Researcher: How can a binder cover a greasy patch of helices while also accommodating the lysines, arginine and glutamates around it? That is the problem posed by this putative PIN family toxin from a toxin-antitoxin system of Euryarchaeota.

The target sequence is: MRIFIDANILISGIVFEGNEREFLKKSISKEIQLVSSEDAINEVSKIIEMKFPEFINLYYELLTILDIEIISRKKYKNRIKDYTMIRDKNDRHILASAAEGKCGYIATGDKDLLVLIEYENIKIVNVRSLMKSLNI

The starting minibinder, 85 residues long, is: QNLTIKNGIGILGGVFLDKEGNEISGSPEFEANKKEVLEVAFDVLFEKSALAQRPVTEEEVKEFFAKAKKRLDEKLKEVLEKEAQ

Here is the predicted structure of the unmutated complex.
């Protein structure tokens, strides 16, 4: 099962206790392939370094364990313009990269994405609801 | 950077290594079971991060790593025993 995670899911899981951290942990032993984008991973790296530098070592160590598949920007950049249904242009890469990565789910807290419910057979859900549906 | 289990098999980037540094792989069941070790490693990494963010004594640091090593070694033994059966 291929599940796209955005930058905020990864940052929240690293910095705070909560559903995001538990989801990341459970993804290791479940039949889950975490997927993200080059844009999202670059954003995580910048935010951790700038705002949460005390977590930088944890972040790098977690990347070696979580086995996140990172979709190269060159594979989805030309599709970003097509996702006009997403108001915030800065979030269009999420749907473009998840589609390119053939994800069945997008895990996100972004209300502009969540309001879509589903797009091209990609289910857009918050982490809490996703964990319930996966019984994790 | 990566957690290492001394006196045997180490974990490096989610890959299991023998004492010589060669990759160990096995049945699909073994591959699935070794992920349980990575969940323990996940918890250990967060505990290590928390320890690094507060004042601690040298003794507290030594005790943390001794307990972490023991948890990982015991879990790895469990996984290897399942594979041998």
């Amino acid at each position: 099962m291929r599940i796209f995670i955005d930058a905020n899911i990864l940052i929240s899981g690293i910095v705070f206790e909560g559903n995001e951290r538990e989801f990341l942990k459970k993804s290791i032993s479940k039949e889950i392939q975490l997927v993200s984008s080059e844009d999202a991973i670059n954003e995580v790296s910048k935010i951790i370094e700038m705002k949460f530098p005390e977590f930088i070592n944890l972040y790098y160590e977690l990347l070696t364990i979580l086995d996140i598949e990172i979709i190269s920007r060159k594979k989805y950049k030309n599709r970003i313009k097509d996702y006009t249904m997403i108001r915030d242009k800065n979030d269009r890469h999420i749907l473009a990269s998840a589609a390119e990565g053939k994800c069945g789910y997008i895990a996100t807290g972004d209300k502009d994405l969540l309001v879509l419910i589903e797009y091209e057979n990609i289910k857009i859900v918050n982490v809490r609801s996703l964990m319930k549906s996966l019984n994790i | 950077q990566n957690l290492t289990i001394k006196n045997g098999i180490g974990i490096l980037g989610g890959v299991f290594l023998d004492k010589e540094g060669n990759e160990i792989s096995g049945s699909p069941e073994f591959e699935a079971n070794k992920k349980e070790v990575l969940e323990v490693a996940f918890d250990v990494l967060f505990e290590k991060s928390a320890l690094a963010q507060r004042p601690v004594t040298e003794e507290e640091v030594k005790e943390f790593f001794a307990k972490a090593k023991k948890r990982l070694d015991e879990k790895l033994k469990e996984v290897l025993e399942k594979e041998a059966q």

Modeller: The binder lays its first helix across that patch. All structures and binding outcomes here are computational estimates, and none has been measured. Mutations are always in the binder, and each mutant is built from and compared with the reference, the best design so far.

Researcher: Asp43 forms a salt bridge with target Lys25, and Lys48 with target Glu61. Leu45 touches target Glu61 and Ile65, and Gln53 touches target Glu54. Can Asp43Lys + Leu45Lys + Lys48Asn + Gln53Tyr be regarded as beneficial?

Modeller: No, it is predicted to be highly detrimental. No reliable bound arrangement emerges. Removing both salt bridges and putting charge on a hydrophobic contact are plausible, inseparable causes.

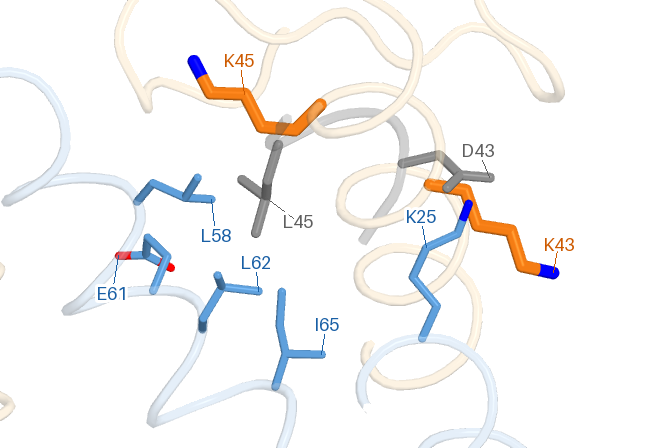
Leu45Lys and Asp43Lys near target Lys25, Glu61 and Ile65, with old side chains gray, new ones orange and target residues blue. In every panel, a dashed line is a polar contact in that particular model; a bond that most other predictions lack is treated as absent in the text.

Researcher: Ser49 touches target Leu58, while Thr57, in a loop, has no lasting contact. Does Ser49His + Thr57Ser make the binder less effective?

Modeller: No, it is predicted to be more effective and becomes the reference. His49 reaches target Glu54, Phe55 and Leu58, although binder Gln53 loosens its contact with target Glu54. The ring probably covers this partly aromatic surface better than serine, but Thr57Ser may contribute.

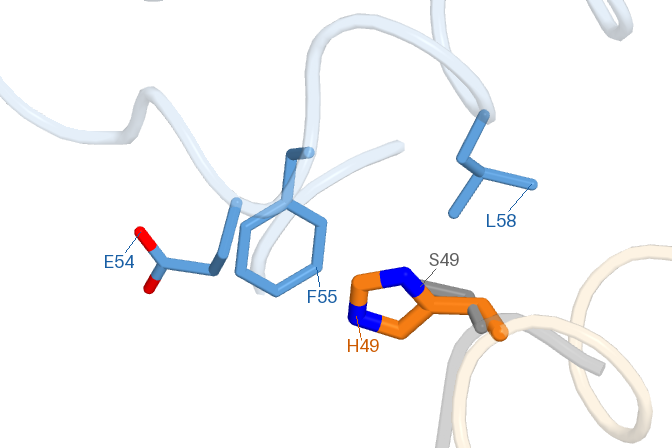
Ser49His beside target Glu54, Phe55 and Leu58.

Researcher: Gly13, on the second strand, grazes target Thr64. Estimate whether Gly13Asn + Lys48Phe + His49Glu, which also replaces the bridging lysine and that histidine, improves, impairs or maintains binding.

Modeller: It likely impairs binding, by prediction. Asn13 and Phe48 make no steady contact, and Glu49 keeps only target Phe55 and Leu58. Losing a salt bridge while adding an acid near target Glu54 could explain it.

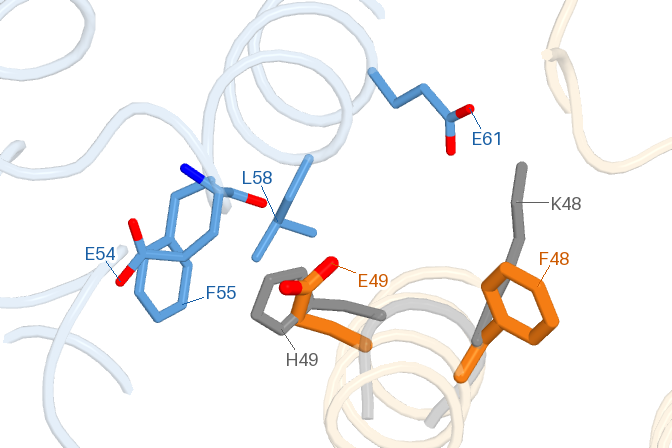
His49Glu and Lys48Phe with target Glu54, Phe55, Leu58 and Glu61.

Researcher: Phe42 nestles among target Arg21, Leu24, Lys25, Ile28, Leu62 and Leu66. Leu38 brushes target Ile28 and Ile65. Glu39 hydrogen-bonds to target Ser29 and, like Asp43, touches target Lys25. Is Leu38Glu + Glu39Thr + Phe42Met + Asp43Ser an upgrade?

Modeller: No, it's a predicted downgrade. Glu38 rests on target Ile65, and Met42 keeps the pocket apart from target Arg21. Thr39 and Ser43 hardly reach the target, so the missing hydrogen bond and salt bridge may matter alongside the lost ring.

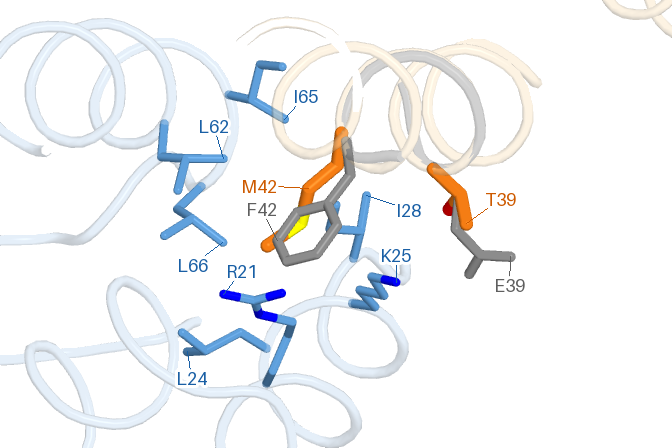
Phe42Met and Glu39Thr among target Arg21, Leu24, Lys25, Ile28 and Leu62.

Researcher: Neither Asn2, near the chain's start, nor Asp73, on the second helix, holds a target contact. What happens with Asn2Gly + Asp73Glu?

Modeller: Predicted binding is roughly unchanged, so the pair is not kept. Neither replacement engages the target, which fits, though binder Phe42 picks up target Ile65.

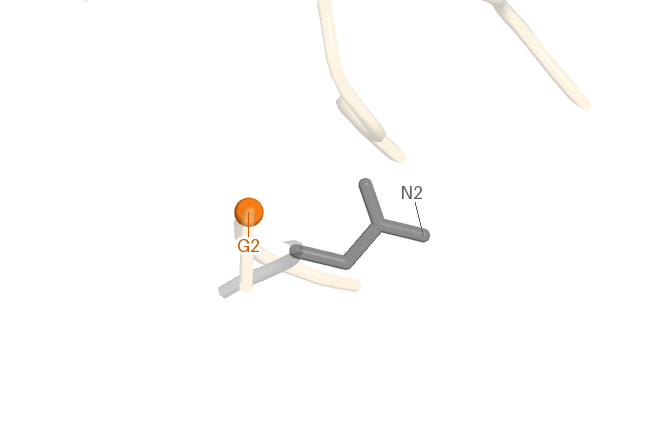
Asn2Gly, with no target residue close enough to draw.

Researcher: Loop residue Asn33 has no steady contact, and Gln53 now only grazes target Glu54. Can Asn33Thr + Gln53Glu be considered beneficial?

Modeller: No, it is modelled as detrimental. Thr33 stays free, while Glu53 lies against target Glu54. Repulsion between the acids is a reasonable guess.

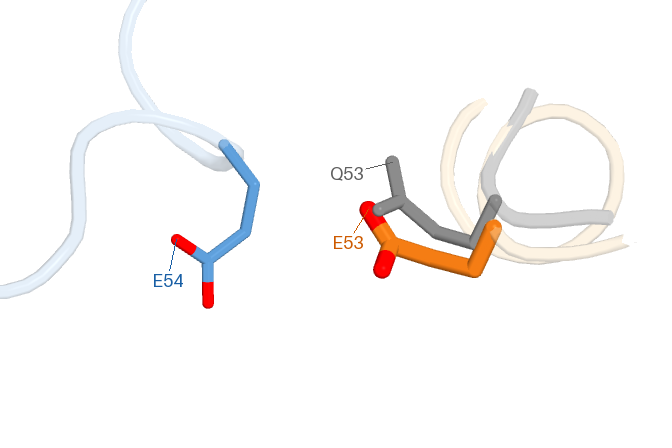
Gln53Glu beside target Glu54.

Researcher: Leu17, on the second strand, and Lys67 and Asp73, on the second helix, all lack steady contacts. Does Leu17Lys + Lys67Glu + Asp73Glu render the binder less effective?

Modeller: No, it is predicted to be more effective, and all three enter the reference. None of the new residues engages the target either, so contacts do not explain the gain.

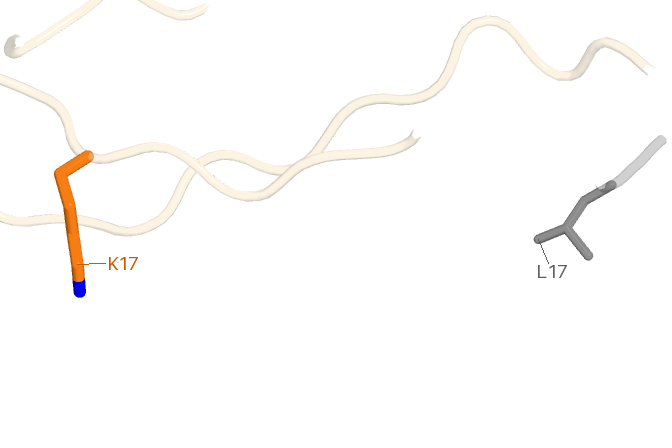
Leu17Lys, with the old binder laid onto the new pose and no target residue close enough to draw.

Researcher: Ile5, on the first strand, has no steady contact. Glu39 and Asp43 still meet target Lys25, and Leu45 covers target Glu61, Leu62 and Ile65. What is your estimate for Ile5Val + Glu39Asp + Asp43Lys + Leu45Phe?

Modeller: It likely impairs binding severely. The prediction gives no dependable placement. Lysine at binder position 43 would again face target Lys25, though the shorter Asp39 or bulkier Phe45 could also hurt.

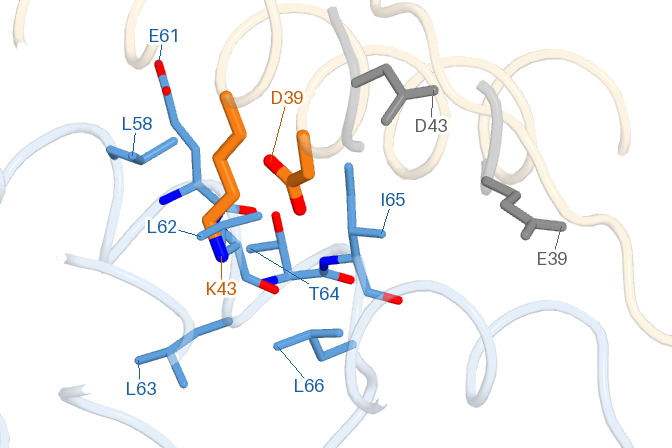
Glu39Asp and Asp43Lys laid onto the earlier design's pose, with target Leu58, Glu61, Leu62 and Ile65.

Researcher: Lys35 skims target Ile28 and Ser29, and Leu38 skims target Ile28 and Ile65. Is Lys35Tyr + Leu38Val an upgrade?

Modeller: No, it's a predicted sideways move and is not kept. Tyr35 settles on target Ile28, Ser29 and Lys30, and Val38 on target Ile28 and Ile65. Binder Glu39 loses its hydrogen bond to target Ser29, perhaps cancelling the closer packing.

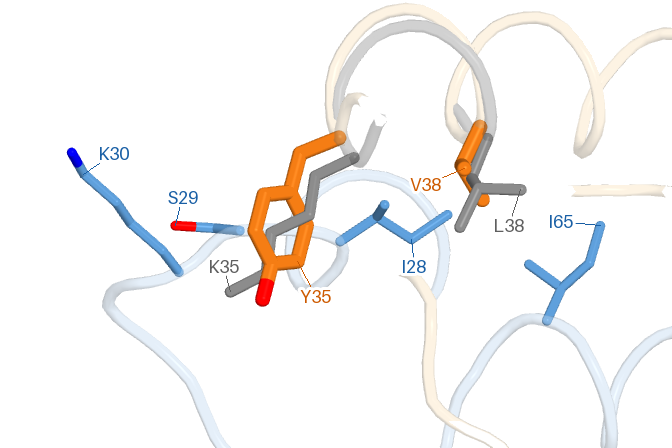
Lys35Tyr and Leu38Val with target Ile28, Ser29, Lys30 and Ile65.

Researcher: On the strands, Ile11 rests against target Glu61 and Thr64, which binder Leu3 also brushes. What happens with Leu3Phe + Ile11Asn?

Modeller: Predicted binding gets weaker. Both positions lose their contacts and the binder shifts. Their aliphatic side chains may help seat the strands against the target.

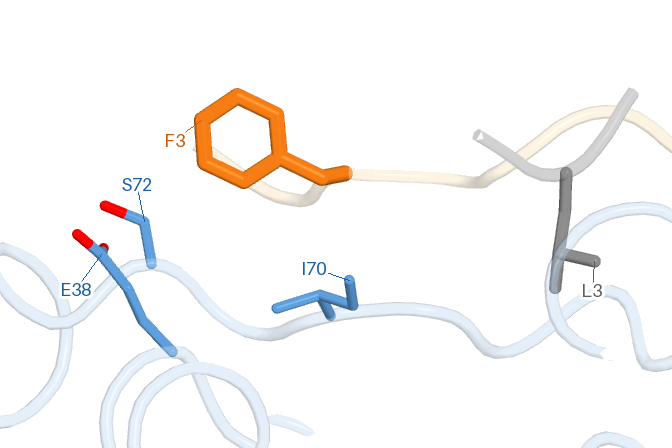
Leu3Phe, with the old binder laid onto the new pose, and target Glu38, Ile70 and Ser72.

Researcher: His49 spans target Glu54, Phe55 and Leu58, while Gln53 just reaches target Glu54. Is His49Ser + Gln53Ala beneficial?

Modeller: No, it is predicted to be strongly detrimental. Ser49 retains only target Leu58, and Ala53 holds nothing. Together with the earlier gain, this points to the histidine, although neither mutant isolates it.

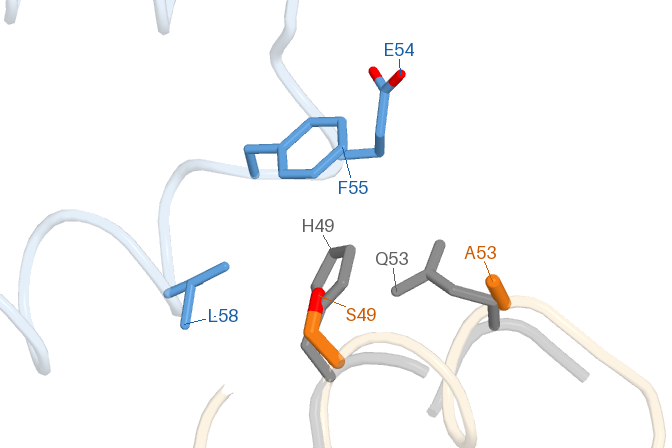
His49Ser and Gln53Ala with target Glu54, Phe55 and Leu58.

Researcher: Ile11 touches target Glu61 and Thr64, and Lys48 pairs with that glutamate. Ala41 and Gln53 graze target Ile65 and Glu54, respectively. Does Ile11Phe + Ala41Gly + Lys48Thr + Gln53Leu make the binder less effective?

Modeller: Yes, far less effective in the prediction. Leu53 leans on target Glu54, but Phe11 and Thr48 lose their contacts. Gly41 still grazes target Ile65, yet glycine may destabilize the helix and compound those losses.

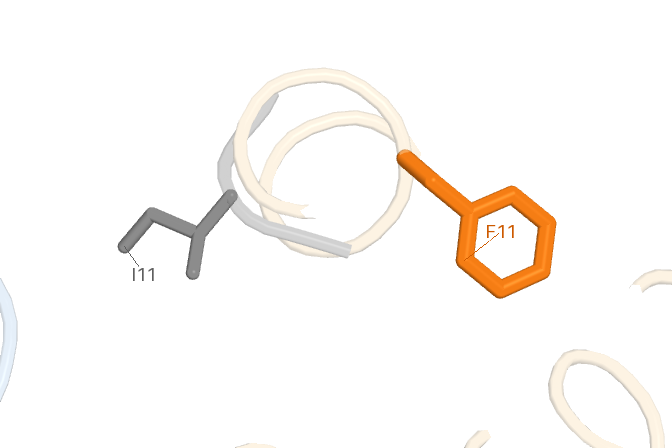
Ile11Phe, with the old binder laid onto the new pose and no target residue near enough to show.

Researcher: Gln1 has no steady contact, Glu39 meets target Lys25 and Ser29, and Phe42 and Leu45 flank target Leu62. How do you expect Gln1Gly + Glu39Tyr + Phe42Glu + Leu45Arg to affect binding?

Modeller: It is expected to impair binding greatly. There is no trustworthy pose to inspect, but burying charges on a hydrophobic patch would probably cost much of their hydration for little return.

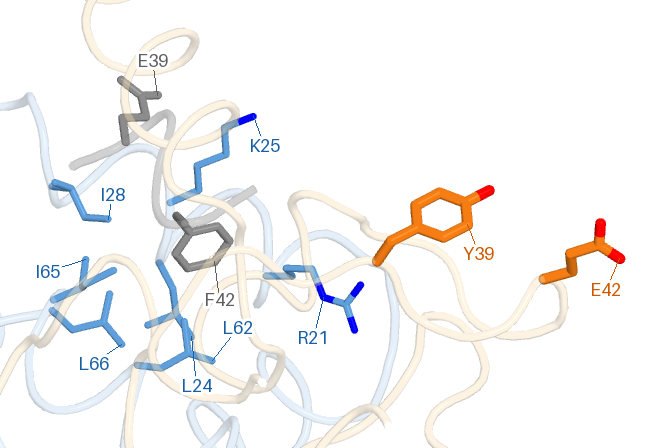
Phe42Glu and Glu39Tyr laid onto the earlier design's pose, with target Leu24, Lys25, Ile28 and Leu62.

Researcher: Phe42 fills its pocket, Lys48 bridges to target Glu61, and Leu3 and Gln53 make their glancing contacts. Is Leu3Phe + Phe42Leu + Lys48Gln + Gln53Val an upgrade?

Modeller: No, it's a large predicted downgrade, with no convincing bound arrangement. Leucine may underfill the pocket and glutamine cannot form a salt bridge, but the blame cannot be divided.

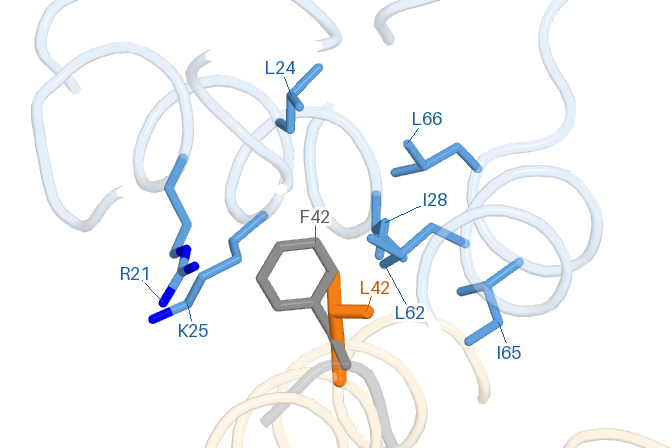
Phe42Leu among target Arg21, Leu24, Ile28, Leu62 and Leu66.

Researcher: Lys35 brushes target Ile28 and Ser29, Glu39 bonds to that serine, and Lys48 pairs with target Glu61. What happens with Lys35Ala + Glu39Gln + Lys48Leu?

Modeller: Computed binding gets much weaker, and the placement becomes uncertain. Both interface phenylalanines remain, which suggests that the hydrophobic centre needs its charged neighbours.

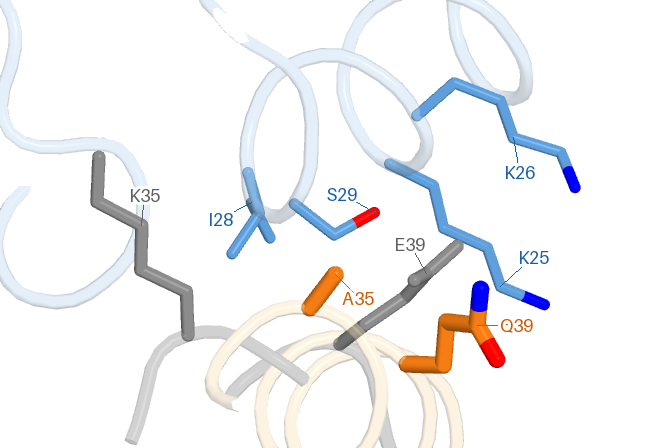
Glu39Gln and Lys35Ala laid onto the earlier design's pose, with target Lys25, Lys26, Ile28 and Ser29.

Researcher: Phe46 sits against target Ile14, Arg21, Leu58 and Leu62. Can changing it along with those same two polar contacts, in Glu39Gly + Phe46Gln + Lys48Leu, be beneficial?

Modeller: No, it is predicted to be very detrimental. No clear pose emerges, plausibly because an aromatic anchor, a hydrogen bond and a salt bridge disappear together.

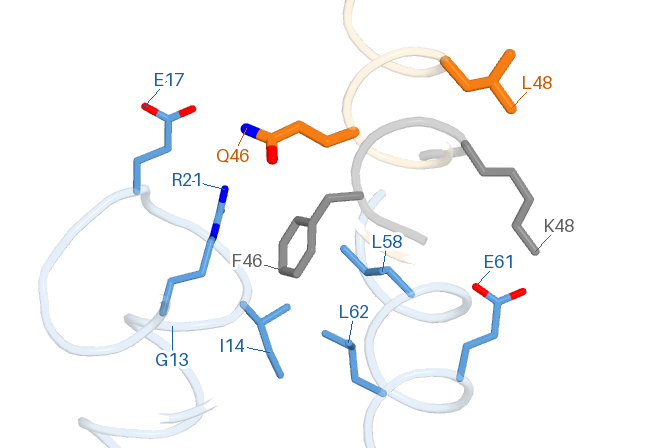
Phe46Gln and Lys48Leu laid onto the earlier design's pose, with target Ile14, Arg21, Leu58, Glu61 and Leu62.

Researcher: Phe42Val + Lys48Arg changes the ring in the pocket and the partner of target Glu61. Does it render the binder less effective?

Modeller: Yes, less effective by prediction. Arg48 preserves the salt bridge, but Val42 reaches only target Lys25, Leu62 and Ile65, and binder Leu45 loses target Ile65. An underfilled pocket seems the likelier cause.

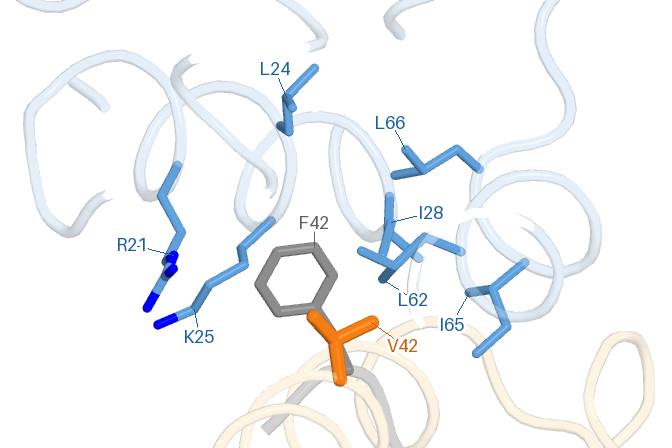
Phe42Val with target Leu24, Lys25, Ile28, Leu62 and Ile65.

Researcher: Gln1, Asn2 and second-strand Gly10 lack steady contacts, while Gly13 now grazes target Glu61. Estimate whether Gln1Gly + Asn2Gly + Gly10Ala + Gly13Asn improves, impairs or maintains binding.

Modeller: It is predicted to improve binding greatly and becomes the reference. The Gly2 backbone hydrogen-bonds to target Glu61, Asn13 grazes that residue, and Leu3 settles on target Thr64. Gly1 and Ala10 make no steady contact. A flexible terminus may fit more closely, but Asn2Gly brings no gain when paired with Asp73Glu, so context probably matters.

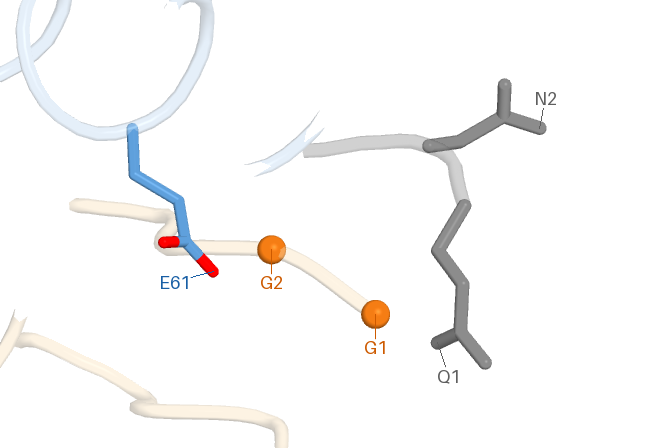
Asn2Gly and Gln1Gly near target Glu61, with the old binder laid onto the new pose.

Researcher: Which design is best overall?

Modeller: That one, with a confidently modelled interface and far better predicted binding than the start. It carries Gln1Gly + Asn2Gly + Gly10Ala + Gly13Asn + Leu17Lys + Ser49His + Thr57Ser + Lys67Glu + Asp73Glu.

Its sequence is: GGLTIKNGIAILNGVFKDKEGNEISGSPEFEANKKEVLEVAFDVLFEKHALAQRPVSEEEVKEFFAEAKKRLEEKLKEVLEKEAQ

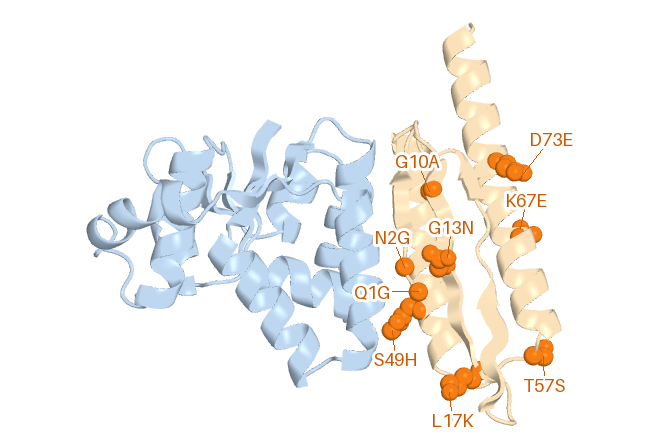
The final complex, with the target pale blue, the binder pale orange and side chains that differ from the start as orange spheres.

Researcher: What does this target want from a binder?

Modeller: Every mutant combines changes, so individual roles are inferred. The predictions favor a helix with a large hydrophobic centre: Phe42 among target Leu24, Ile28, Leu62 and Leu66, Phe46 against target Ile14 and Leu58, and Leu45 on target Ile65.

Around it, they favor complementary charges: acids at binder positions 39 and 43 for target Lys26 and Lys25, and a positive side chain at binder position 48 for target Glu61. His49 extends coverage to target Glu54 and Phe55. In the final design, the Gly2 backbone and aliphatic Leu3 and Ile5 add a foothold around target Glu61 and Thr64.

They disfavor shrinking the aromatic anchors, making the centre polar, removing its flanking salt bridges, and placing like charges opposite target Lys25 or Glu54.